The target is a YCII-related domain-containing protein from the Rhizobium/Agrobacterium group.

Target sequence: MLAIRFALSDPAKADERNALVDEHKAHLRSGHVSILQSGPINDASGVYCGGVVVASVGSMDEMRQFSERDPFVMHGVYSSVSIYEWRPTISNRD

Starting nanobody, numbered sequentially along the chain: QVQLVESGGGLVQAGGSLRLSCAASESIFSFFFMGWFRQAPGPEREFVATILWAEDITYYRNSVKGRFTISRDNAKNTVYLQMNNMKPEDTAVYYCAATKETPLGRYEDLDYWGQGTQVTVSS

All the structures and binding effects described here are computed, not measured.

## Step 1: F33L/P103F/G105T

What does F33L/P103F/G105T do to the starting design? Computed binding goes down sharply. The binder's F33 originally rests against the target's M74 and H75, P103 also meets M74, and G105 grazes target V73 and G76. The variant has no reliable placement, so any of the three changes could be responsible.

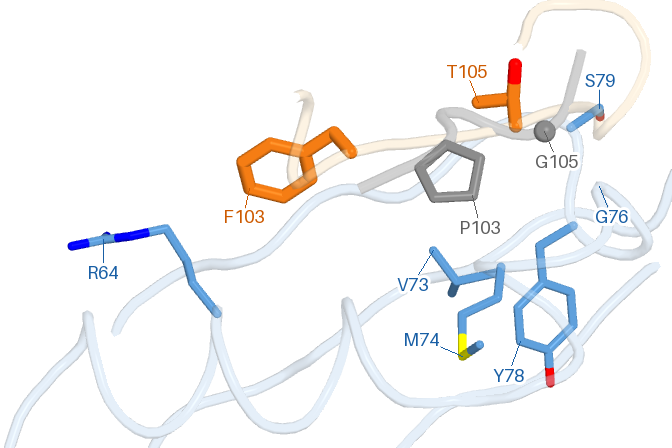
G105T and P103F near target V73, M74 and G76, with old side chains gray, new ones orange and target residues blue. The close-ups each come from a single predicted structure, whose polar contacts are dashed; the discussion ignores those that don't recur across predictions.

## Step 2: F32Y/P103L/Y107K

How does F32Y/P103L/Y107K compare? It is a far poorer predicted binder. Beforehand, F32 lies against target R69, P103 against M74, and Y107 brushes E16 and H75. A lysine might in principle pair with E16, but no dependable complex emerges to show it.

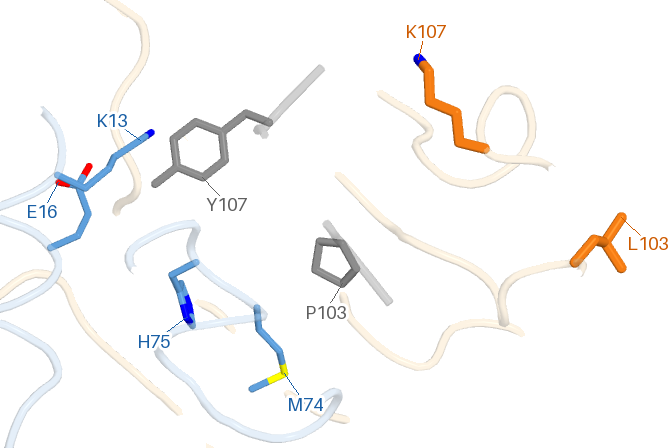
Y107K and P103L overlaid on the earlier pose, with target E16, M74 and H75.

## Step 3: T50H/E55H/Y107N

What about T50H/E55H/Y107N? It underperforms badly in silico, and its binding position is uncertain. In the nanobody's CDR2 loop, T50 had a hydrogen bond to target H75 and E55 a salt bridge to R69. Histidine is bulkier than threonine and lacks glutamate's negative charge, so both links may suffer.

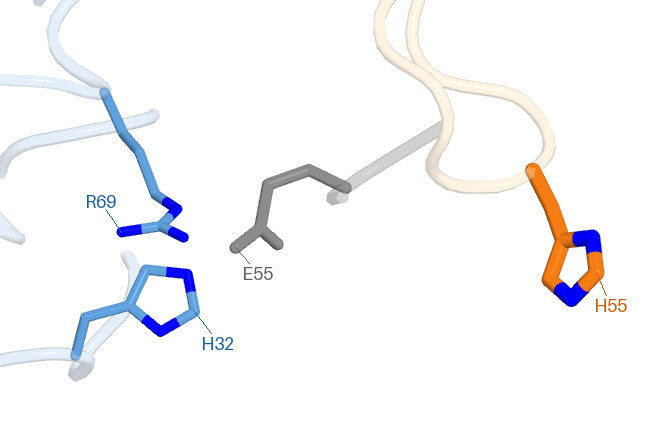
E55H overlaid on the earlier pose, beside target H32 and R69.

## Step 4: F32Y/E55P/T102H

Where does F32Y/E55P/T102H land? Far below the starting design in computed binding, with no convincing docked arrangement. The changes affect F32 and E55, which both hold target R69, and T102, which hydrogen-bonds to target E68. Proline cannot form a salt bridge and may also distort CDR2.

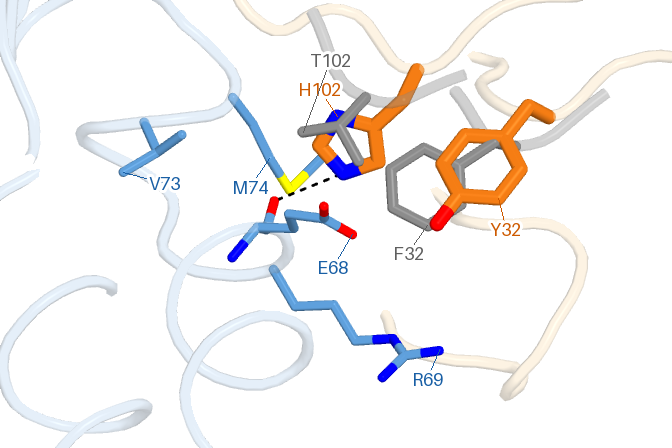
T102H and F32Y with target E68, R69, V73 and M74.

## Step 5: F33H/T102P/Y107F

Does F33H/T102P/Y107F help or hurt? It is computed to be strongly unfavorable. Histidine makes F33's contact with target M74 and H75 more polar, while proline removes T102's ability to donate a hydrogen bond to E68. Either could matter, though the new contacts cannot be read reliably.

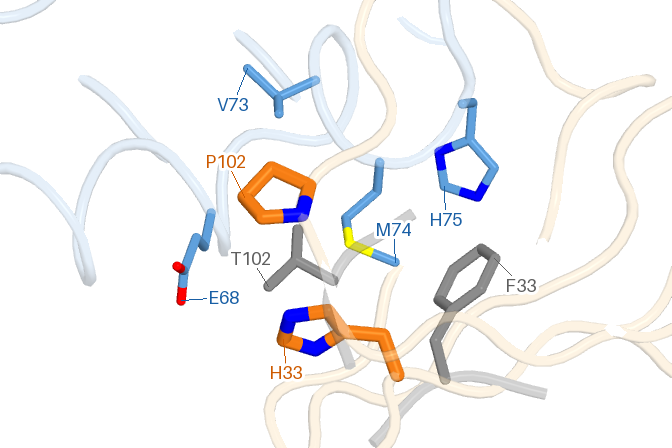
T102P and F33H beside target E68, M74 and H75.

## Step 6: Y59N/G105T

What happens with Y59N/G105T? Computed binding goes down steeply, leaving no trustworthy pose. Y59 in CDR2 spans the target's L20, E23, P71, M74 and H75, a surface asparagine is probably too small to cover. Threonine at 105 could also crowd target V73 and G76.

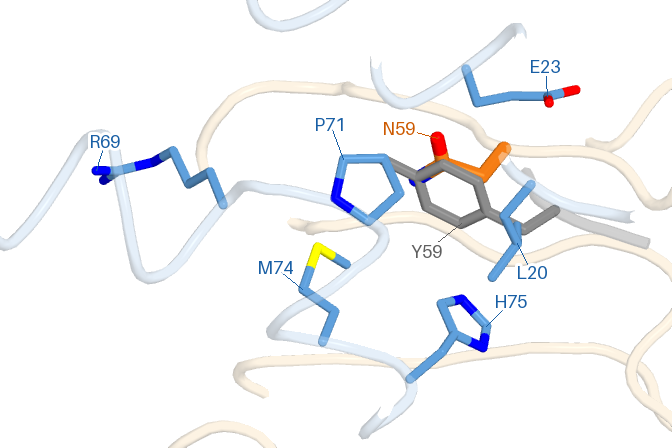
Y59N among target L20, E23, P71, M74 and H75.

## Step 7: F32W/L52F/A54K

How does F32W/L52F/A54K fare? It is a much poorer predicted binder and cannot be placed with confidence. Larger rings replace F32, against target R69, and L52, against M74, while position 54 gains a positive charge near R69. Crowding and repulsion are both plausible.

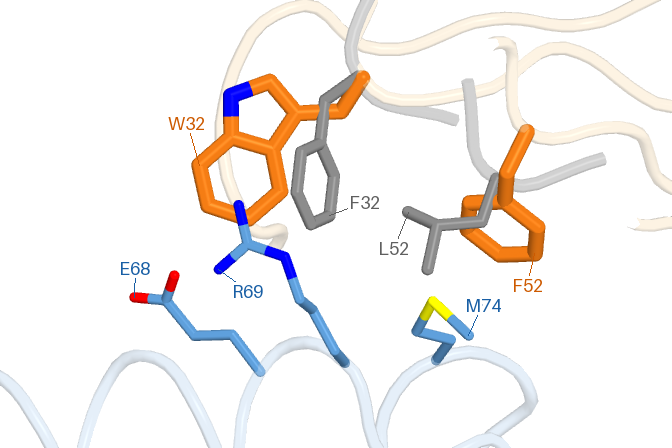
L52F and F32W overlaid on the earlier pose, with target E68, R69 and M74.

## Step 8: Y59K

What does Y59K do alone? Computed binding goes down heavily, and the pose becomes uncertain. Here the loss belongs to one position. Lysine could complement target E23, but a flexible, charged chain seems a poor substitute for a ring lying across L20, P71 and M74.

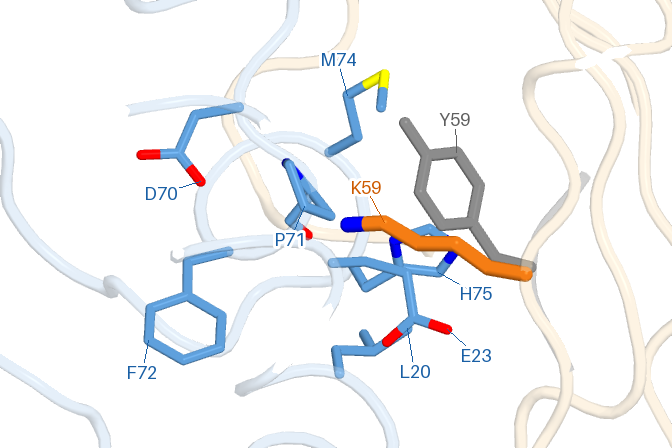
Y59K overlaid on the earlier pose, amid target L20, E23, P71, M74 and H75.

## Step 9: F29S/D109F

Does F29S/D109F make a difference? It outperforms the starting design in silico and becomes the running best. Neither position, 29 in CDR1 or 109 in CDR3, consistently touches the target before or after, and the binder's P103 loses its contact with target M74. The contacts do not explain the gain.

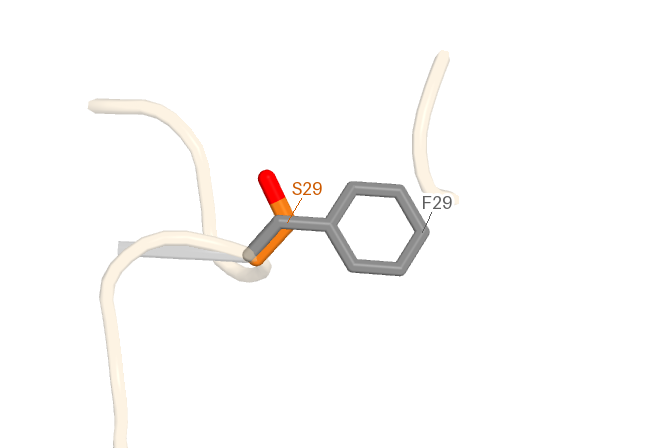
F29S, with no target residue close enough to draw.

## Step 10: F33I/G105D

With F29S/D109F in place, what does F33I/G105D do? It is computed to be highly unfavorable, with no clear binding mode. Isoleucine removes the flat ring that meets target M74 and H75. Aspartate adds bulk and charge beside the target's nonpolar V73, where glycine may fit more easily.

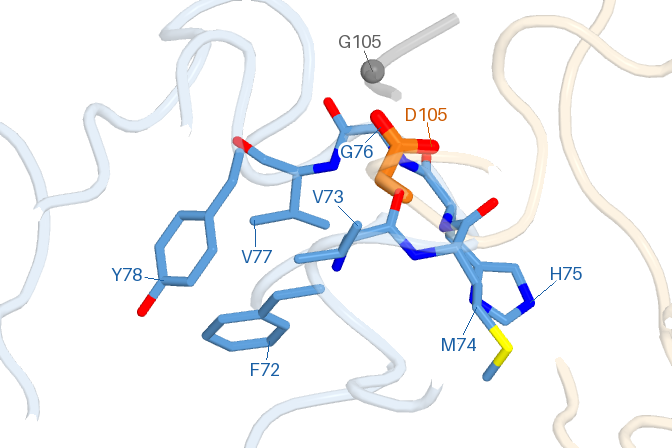
G105D overlaid on the earlier pose, near target V73, M74, H75 and G76.

## Step 11: F33L/A54L/L104I

How about F33L/A54L/L104I? It underperforms the running best in silico. L33 still reaches target M74 but loses H75, hinting that the aromatic ring helps span both. The faint contacts of A54 with target R69 and L104 with V73 also disappear, so the cause may be shared.

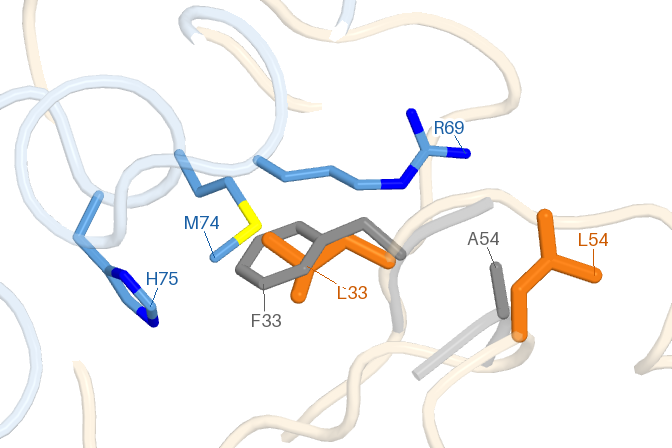
F33L and A54L with target R69, M74 and H75.

## Step 12: L104R

What is the effect of L104R? Computed binding goes up, and the change joins the running best. L104 only skimmed target V73, whereas R104 hydrogen-bonds through its backbone to target E68, and neighboring P103 now leans on E68 too. Arginine may help by repositioning CDR3 or by bringing positive charge near this acidic residue, though no salt bridge appears.

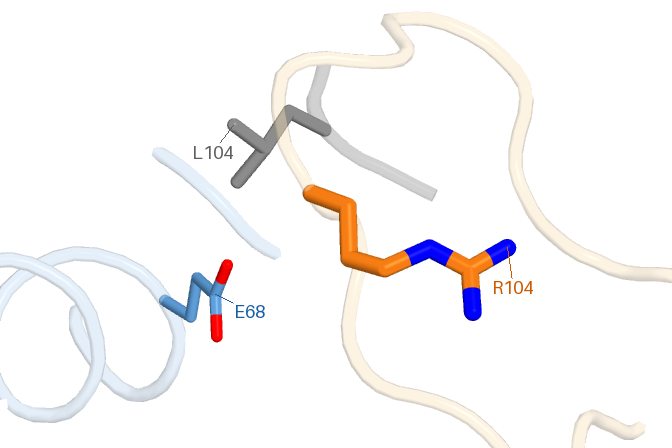
L104R beside target E68, with the old binder overlaid on the new pose.

## Step 13: T50A/Y107N/F109P

How does the design respond to T50A/Y107N/F109P? It becomes a far poorer predicted binder with no settled placement. Alanine lacks the hydroxyl T50 can offer target H75, and Y107 had been brushing G76 and Y78. F109 now rests on target M74 in the running best, so proline may cost both that contact and the loop's shape.

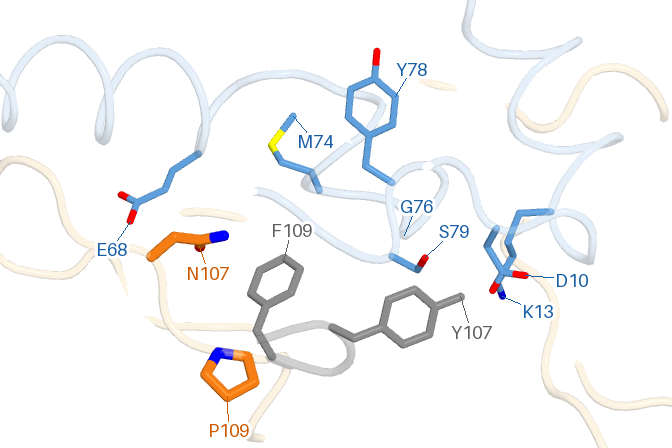
Y107N and F109P overlaid on the earlier pose, with target M74, G76 and Y78.

## Step 14: P103E/R104K/Y107S

What follows from P103E/R104K/Y107S? Computed binding goes down. None of the new residues holds a steady contact, and positions 103, 104 and even the unchanged T102 all let go of target E68. Repulsion between E103 and E68 is one possible reason, but this step does not isolate it.

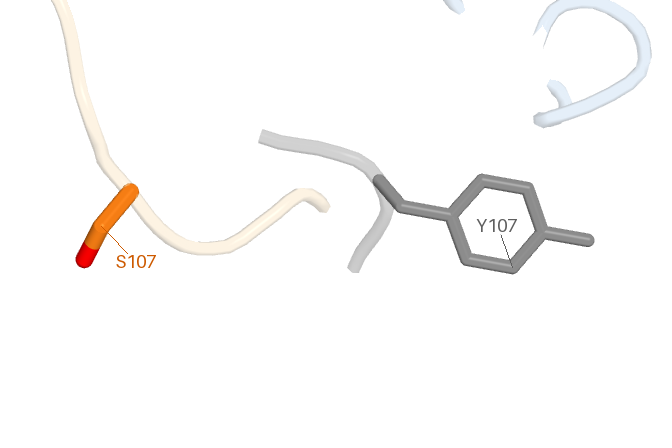
Y107S, with the old binder overlaid on the new pose and no target residue near enough to draw.

## Step 15: F33L/W53I/T102R

Is F33L/W53I/T102R a gain or a loss? It underperforms by a wide margin in silico, and its contacts are too uncertain to read. W53 had no stable target partner, but F33 covered M74 and H75, and T102 bonded to E68. Arginine's potential attraction to E68 is not enough to carry this combination.

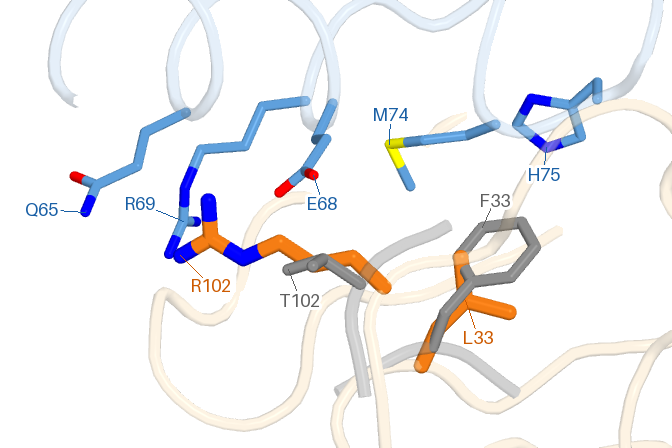
T102R and F33L near target E68, R69, M74 and H75.

## Step 16: F32L/Y59F

Where does F32L/Y59F leave the design? Computed binding goes down a long way. F59 touches the same target residues as tyrosine did, while L32 only grazes target R69. Elsewhere, target E68 loses its hydrogen bond from T102 and its contact with P103. The missing ring at 32 is a suspect, but the missing hydroxyl at 59 may matter too.

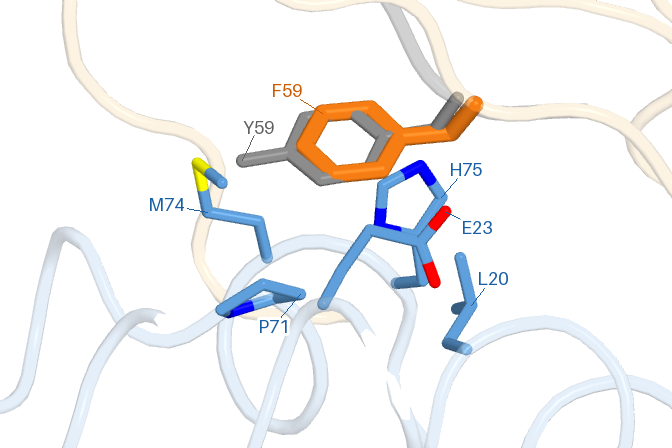
Y59F against target L20, E23, P71, M74 and H75.

## Step 17: W53V/A54E/P103R

What does W53V/A54E/P103R bring? It is computed to be favorable and becomes the running best. None of the new side chains steadily touches the target, and position 103 gives up E68 and V73, but the binder's Y107 now settles against target H75. Loop rearrangement or longer-range charge attraction could contribute, and no single change can take the credit.

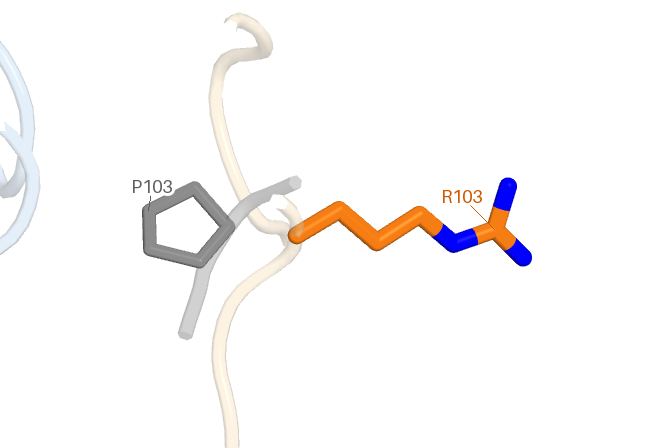
P103R, with the old binder overlaid on the new pose and no target residue within drawing range.

## The resulting design

The best design overall carries F29S/W53V/A54E/P103R/L104R/D109F. It is a far better predicted binder than the start, with moderate confidence in its modelled interface.

Its sequence: QVQLVESGGGLVQAGGSLRLSCAASESISSFFFMGWFRQAPGPEREFVATILVEEDITYYRNSVKGRFTISRDNAKNTVYLQMNNMKPEDTAVYYCAATKETRRGRYEFLDYWGQGTQVTVSS

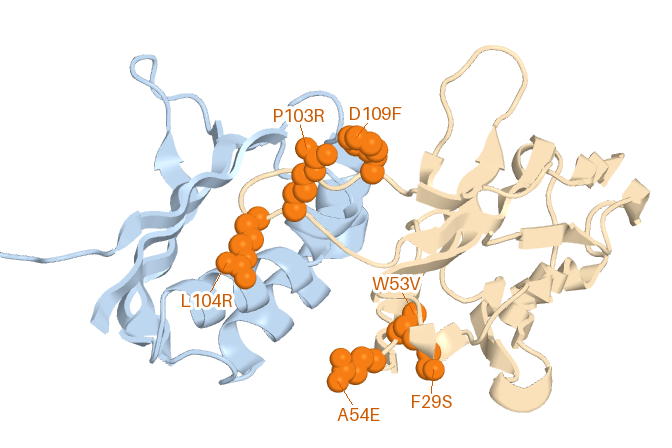
The whole final complex, with the target pale blue, the binder pale orange and side chains that differ from the start as orange spheres.

## What this target wants

The predictions favor an aromatic core over the target's L20, P71, M74 and H75. The binder supplies F33, F47 and Y59, supported by L52, Y107 and a hydrogen bond from the small, polar T50 to H75. The evidence is clearest at Y59, where lysine alone sharply lowers computed binding.

Around that core, the favored designs match charges: binder E55 with target R69, R61 with D15 and E16, and K65 with E23. F32 adds a ring against R69, and T102 sits against E68. The framework residues F47, R61 and K65 are never varied, so their roles rest on the modelled structure alone.

The predictions argue against combinations that replace F32, F33, T50, L52, E55, Y59 or T102, although most of those changes are never tested singly. They favor keeping that core and varying the loop positions around it, with arginine at 104, near the target's acidic E68, the one change computed to help on its own.